# Nanobody variants against a sigma factor domain

The target is an RNA polymerase sigma factor 70 region 4 type 2 domain-containing protein from Actinomycetota.

Target sequence: MSTLAQVIAALPEEERVVLTLFYLRSKTLNEIAGLLQVPESAVAAVLTSGRTRLTSTLVLSGLDSQR

Starting nanobody, numbered sequentially along the chain: QVQLQESGGGLVQAGGSLRLSCTTSGRTDGIRILSWFRQAPGEEREFVGAIKRITSRTDYADSVKGRFTISRDNAKNTFYLQMNSLKTEDTAVYYCAASTEFTGYGEEDFDYWGQGTQVTVSS

Predicted structure:
């Protein structure tokens, strides 16, 4: 059985980094873009990709109460 | 939807240095990996090195480690290949490539390619 922490740790490094900064460190997209020195729109794209992958993994593990 | 354009190729003496540039345009937000490949006459395209878009982590082929460095300038949508201590076997057409996936570094893993720029290293 995978915990949420284990699921996050299994994401590609770049998605994990962006998700961690956004959800766990409460950074805005603008702040993340500045920290990583990338465009805000690229951060948004990685955040979207990471959320999709996380959601798919949670559905497969039975942890997600929503599709 | 992603366009790549190389520049900076030319003729250089062995032991010399050269910096290549690759400018990206179009729908670039999805790019995850930016890479350099090269192809000498009669050979298959060979991985040279790559940089991860978000983390800036780099990886290099063993044949160029310590001599080549990849960097990026996101303000200019440009990434670079700094080639030092050039050898005649570095003579090739150099291509930049981009992937929107977190994949390996094979030629088949990259969907977008530039047109190539010639680097010739004379003895």
């Amino acid at each position: 059985m995978s915990t949420l922490a284990q699921v996050i740790a299994a994401l590609p490094e770049e998605e994990r980094v962006v998700l961690t900064l956004f959800y766990l460190r409460s950074k805005t997209l603008n702040e993340i873009a500045g920290l990583l020195q990338v465009p805000e729109s690229a951060v948004a794209a990685v955040l979207t990709s990471g959320r999709t992958r996380l959601t798919s993994t949670l559905v497969l593990s039975g942890l997600d109460s929503q599709r | 939807q992603v366009q790549l354009q190389e520049s900076g190729g030319g003729l250089v003496q062995a032991g010399g240095s050269l910096r290549l540039s690759c400018t990206t345009s179009g729908r670039t937000d999805g790019i995850r990996i930016l890479s350099w490949f090269r192809q000498a006459p009669g050979e298959e395209r060979e991985f040279v090195g790559a940089i991860k878009r978000i983390t800036s982590r780099t990886d290099y082929a063993d044949s160029v480690k310590g001599r080549f460095t990849i960097s990026r300038d996101n303000a200019k949508n440009t990434f670079y290949l700094q080639m030092n201590s050039l050898k005649t076997e570095d003579t090739a057409v150099y291509y930049c490539a981009a992937s929107t996936e977190f994949t390996g570094y094979g030629e088949e893993d990259f969907d977008y390619w530039g047109q190539g720029t010639q680097v010739t290293v004379s003895s």

Every structure and outcome here comes from computer prediction, with nothing measured in an assay.

## Design 1

Q: Do T55L and S56A together raise, lower or preserve predicted binding?

A: They raise it, and both are carried forward. In the binder's CDR2, L55 gives up threonine's side-chain hydrogen bond to target E14, keeps the backbone one and reaches target V17. A56 only grazes E14. Added nonpolar packing may explain the gain, but neither change is tested alone.

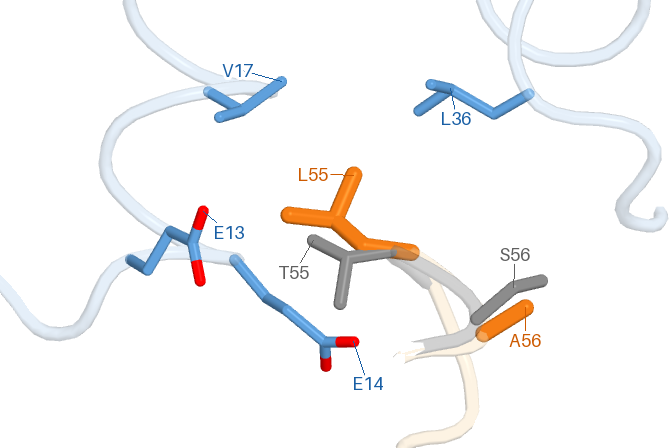
T55L and S56A, with old side chains gray, new ones orange, and target E13, E14, V17 and L36 blue. In every panel, a dashed line is a polar contact in that particular model; a bond that most other predictions lack is treated as absent in the text.

## Design 2

Q: Weaker or stronger in prediction: the best design so far with K52F?

A: Much weaker. K52 in CDR2 only brushes target E14, yet phenylalanine leaves the binder without a reliable placement. Positive charge may matter beside this acidic residue, or the ring may not fit.

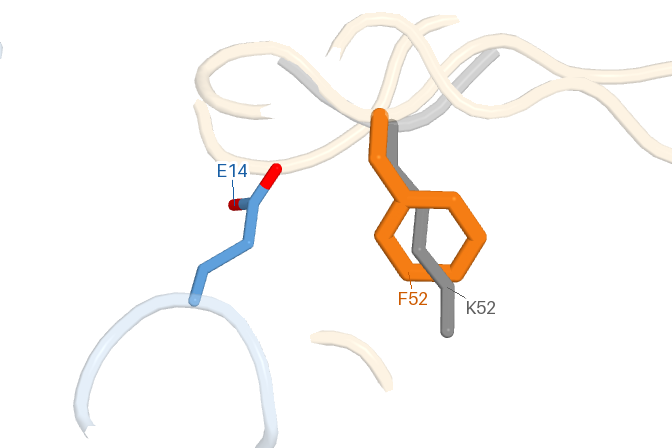
K52F beside target E14.

## Design 3

Q: Suppose L55K is swapped in. Is that an upgrade for predicted binding?

A: No, a large downgrade. Leucine rests against target E13, E14 and V17, whereas lysine yields no dependable complex. Despite the nearby glutamates, this spot seems to favor nonpolar packing over positive charge.

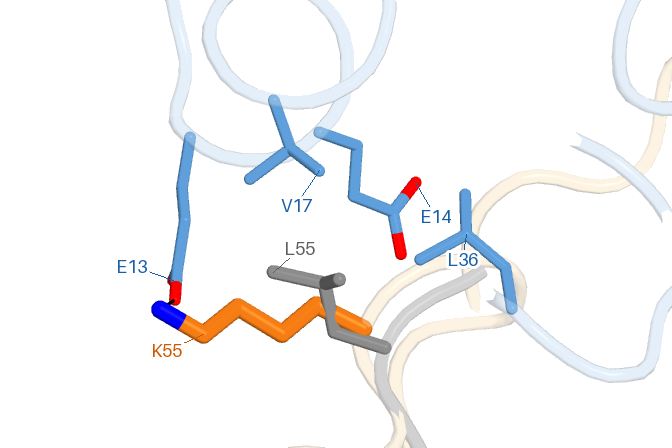
L55K with target E13, E14, V17 and L36.

## Design 4

Q: Does R53K in the binder's CDR2 raise, lower or preserve modelled binding?

A: It lowers it. Arginine lightly touches target E14, V38, P39 and A42. Lysine keeps the charge but misses the last two. Framework residues R72 and N74 also lose contacts with target Q37 and P39, respectively, which may contribute.

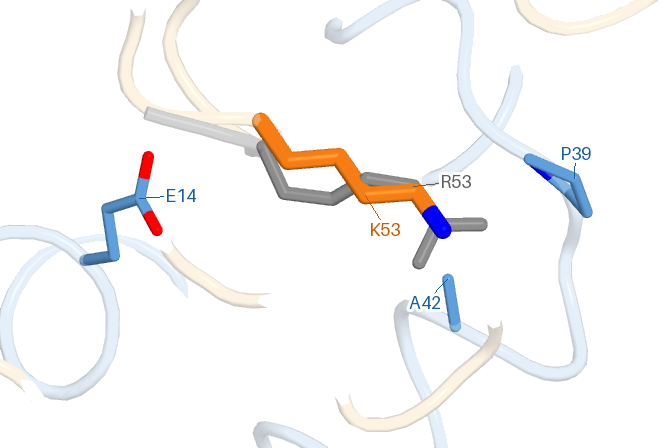
R53K with target E14, P39 and A42.

## Design 5

Q: Is predicted binding weaker or stronger with R32F in CDR1?

A: Weaker. Phenylalanine lies against target A45, V46 and S49, but forfeits arginine's salt bridge to E15 and hydrogen bond to the A45 backbone. Binder R72 also loses its hydrogen bonds to the target backbone. Packing apparently cannot replace these polar links.

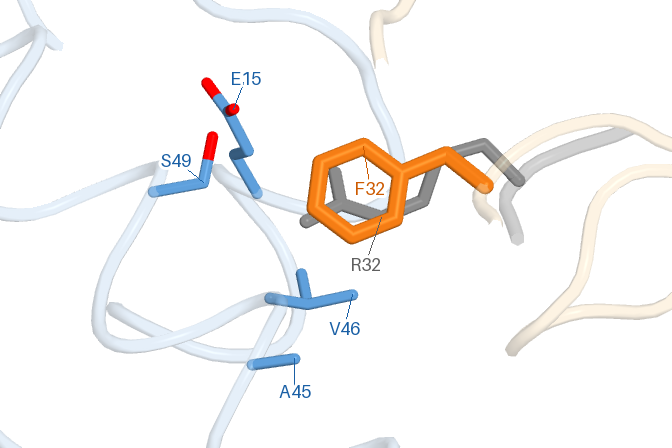
R32F with target E15, A45, V46 and S49.

## Design 6

Q: Would D29W in CDR1 be an upgrade for computed binding?

A: No, more of a wash, so D29 stays. Aspartate hydrogen-bonds to target S41 and touches A42. Tryptophan drops the bond and leans on S41 and A45, perhaps an even trade.

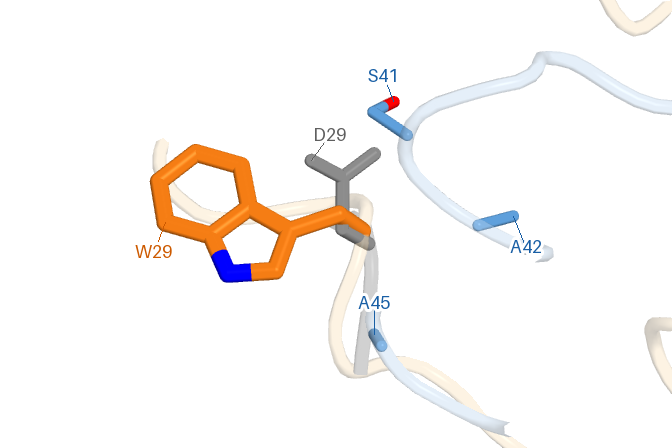
D29W with target S41, A42 and A45.

## Design 7

Q: Does I54L in CDR2 raise, lower or preserve predicted binding?

A: It lowers it. Leucine keeps the contacts with target E14 and V46 but exchanges V38 for L36, while binder N74 picks up V38. Since the two side chains are equal in size, isoleucine's branching probably fits better.

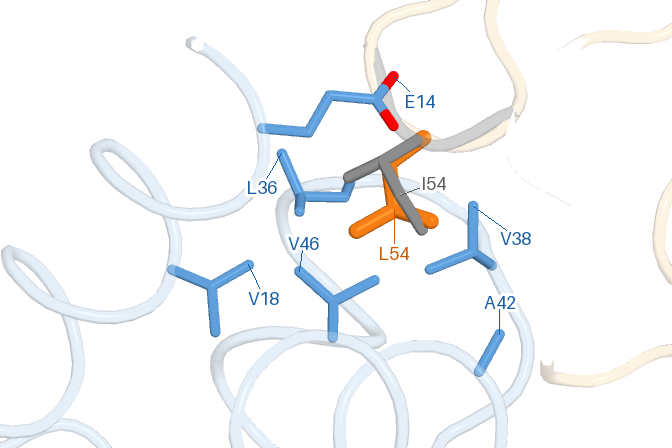
I54L with target E14, L36, V38 and V46.

## Design 8

Q: Weaker or stronger in prediction: the binder with R32P and R53L?

A: Much weaker, with no convincing bound arrangement. Proline cannot make R32's salt bridge to target E15 and may distort CDR1, while leucine replaces an arginine with only light contacts. Their effects cannot be separated.

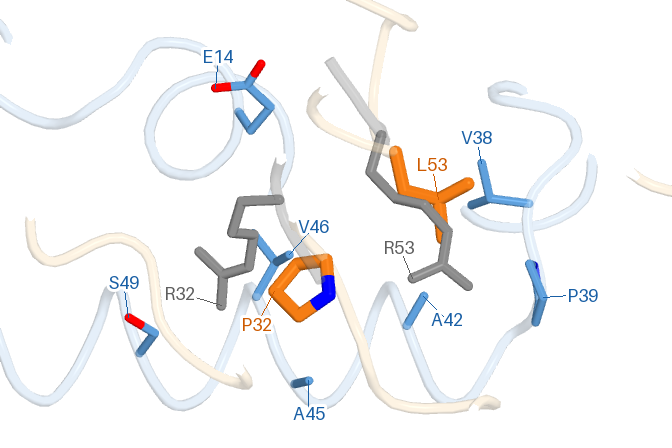
R32P and R53L with target E14, V38, P39, A42, A45 and V46.

## Design 9

Q: Suppose the binder takes R53F. Is that a predicted upgrade?

A: No, it is about even and is not kept. The ring skims target V38, P39 and A42 but not E14. Elsewhere, binder K52 and L55 gain packing while D29 and I54 lose hydrogen bonds. Positive charge seems dispensable at this position.

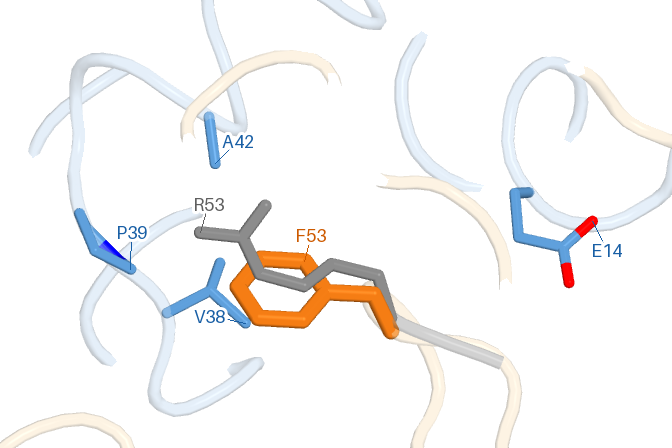
R53F with target E14, V38, P39 and A42.

## Design 10

Q: Does I54T raise, lower or preserve expected binding?

A: It lowers it sharply, leaving the binder's placement uncertain. Isoleucine sits against target E14, V38 and V46. Threonine branches similarly but is smaller and polar, probably a poor match for the two valines.

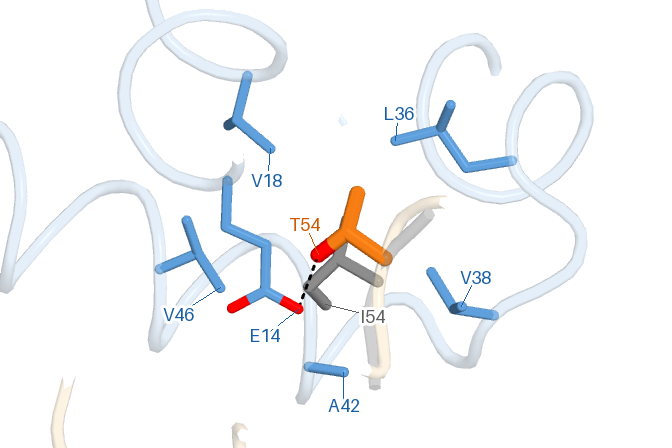
I54T with target E14, L36, V38 and V46.

## Design 11

Q: Is modelled binding weaker or stronger with D29W and R32V?

A: Far weaker, and no trustworthy complex emerges. D29W alone is about neutral, so suspicion falls on R32V or the combination. Short, uncharged valine cannot replace arginine's salt bridge to target E15.

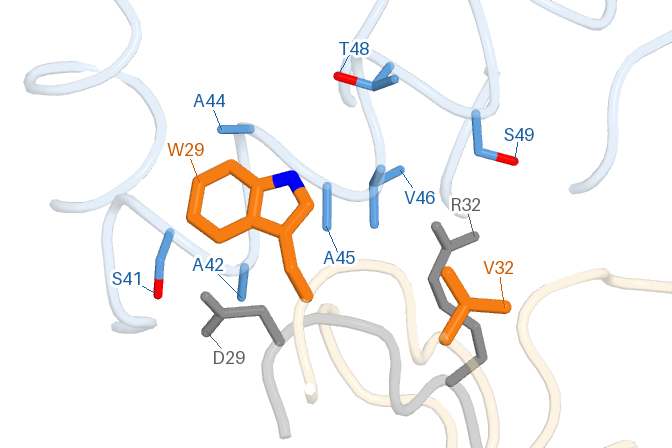
D29W and R32V with target S41, A42, A45, V46 and S49.

## Design 12

Q: Would swapping in A56N upgrade predicted binding?

A: No, it is a downgrade. Alanine's faint touch on target E14 disappears, as does binder N74's packing against target P39. These small differences do not clearly explain the result.

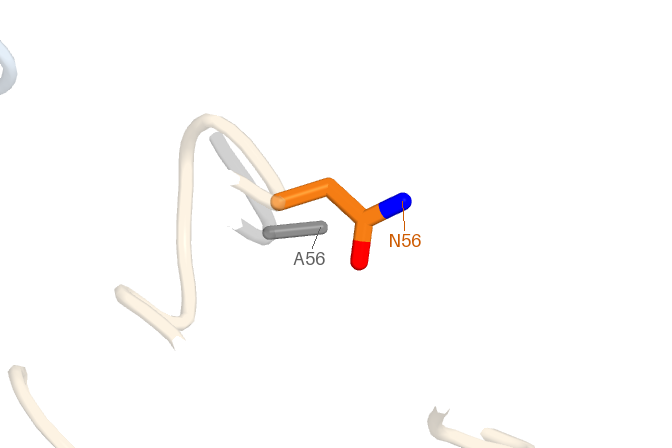
A56N, with no target residue close enough to draw.

## Design 13

Q: Do D29G and L55F together raise, lower or preserve computed binding?

A: They lower it greatly, and the binder has no reliable placement. Glycine removes the side chain that bonds to target S41, and phenylalanine may be too bulky beside target E13, E14 and V17. Either could be responsible.

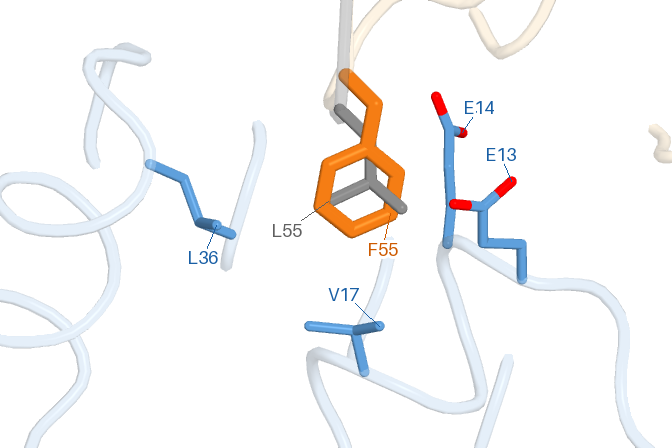
L55F with target E13, E14, V17 and L36.

## Design 14

Q: Weaker or stronger in prediction: the binder with F102P in CDR3?

A: Stronger, making this the best design so far. Phenylalanine covers target P12, E14 and E15, whereas proline touches only P12. Binder R32 gains a salt bridge to E14, though it also nears the target's positive R53, and binder I54 loses target V38. The smaller residue may give R32 better access to the glutamates.

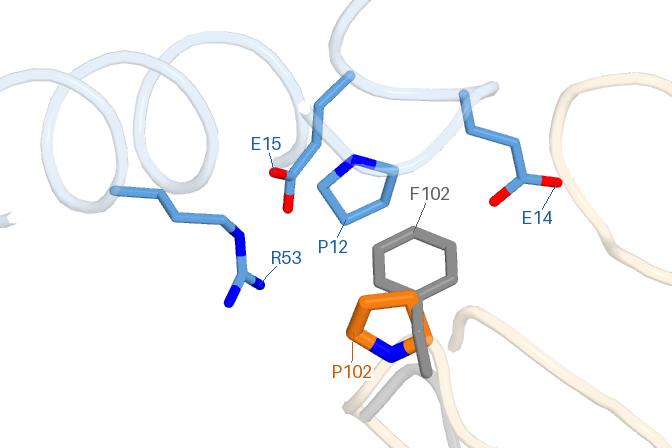
F102P with target P12, E14, E15 and R53.

## Design 15

Q: Suppose the binder now takes R53T. Is that a predicted upgrade?

A: Yes, an upgrade, and it is kept. Of arginine's light contacts, threonine retains only target V38. Binder L55 gains packing against target L36, and binder R32 no longer sits close to the target's own R53, although binder I54 and R72 each lose a hydrogen bond. The benefit is probably indirect.

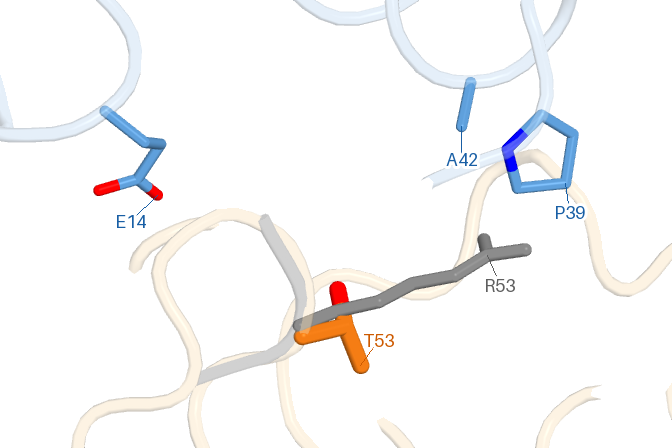
R53T with target E14, P39 and A42.

## Design 16

Q: Does L55R raise, lower or preserve predicted binding?

A: It lowers it steeply, with no credible docking. Leucine now nestles against target E13, E14, V17 and L36. As with lysine, a long charged side chain seems ill suited to this partly nonpolar patch.

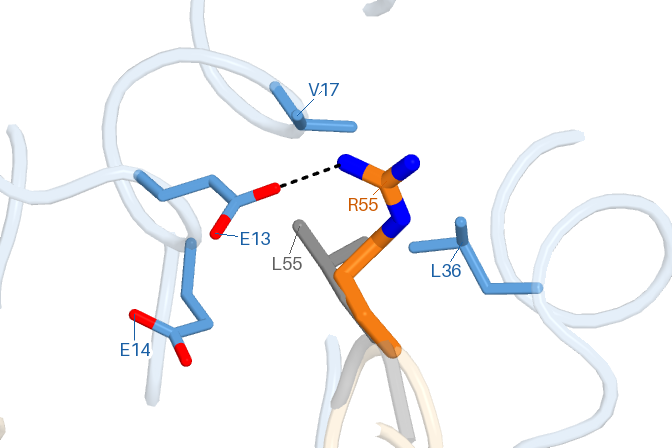
L55R with target E13, E14, V17 and L36.

## Design 17

Q: Is expected binding weaker or stronger with L55Y?

A: Much weaker, and the bound arrangement is again uncertain. Tyrosine's rigid ring and hydroxyl probably cannot reproduce leucine's fit against target V17 and L36.

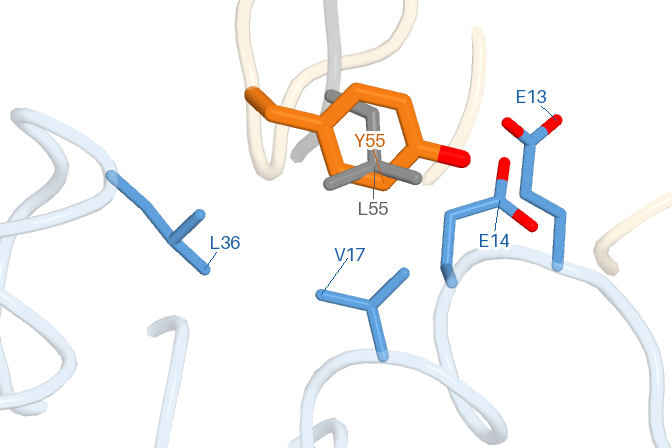
L55Y with target E13, E14, V17 and L36.

## What the predictions favor

The best overall is design 15, which carries R53T, T55L, S56A and F102P. It ranks far above the start, and its interface is predicted with moderate confidence.

Final sequence: QVQLQESGGGLVQAGGSLRLSCTTSGRTDGIRILSWFRQAPGEEREFVGAIKTILARTDYADSVKGRFTISRDNAKNTFYLQMNSLKTEDTAVYYCAASTEPTGYGEEDFDYWGQGTQVTVSS

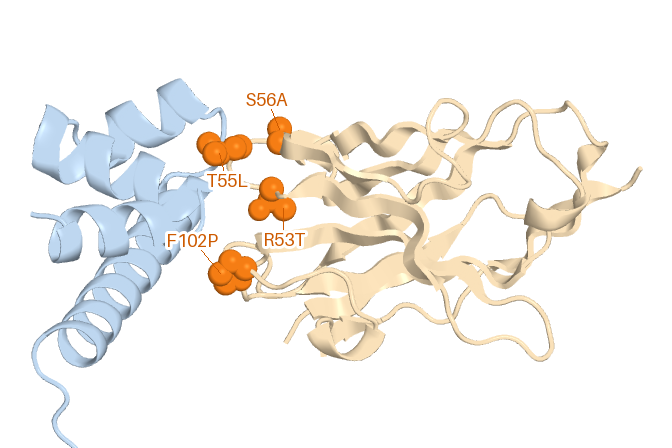
The final complex, with the target pale blue, the binder pale orange and side chains that differ from the start as orange spheres.

The predictions favor a binder that pairs aliphatic packing with well-placed positive charge. In CDR2, I54 meets target E14 and V46, while L55 meets target E13, E14, V17 and L36. Around them, binder R32 forms salt bridges with target E14 and E15, and binder R57, never varied, forms one with target E13.

Among the binder's supporting positions, the predictions prefer lysine at 52, threonine at 53, alanine at 56 and proline at 102, which rests on target P12. Position 29 accepts aspartate or tryptophan. They disfavor replacing R32, putting phenylalanine at 52, altering the branching or polarity of I54, and placing a positive charge or an aromatic ring at 55.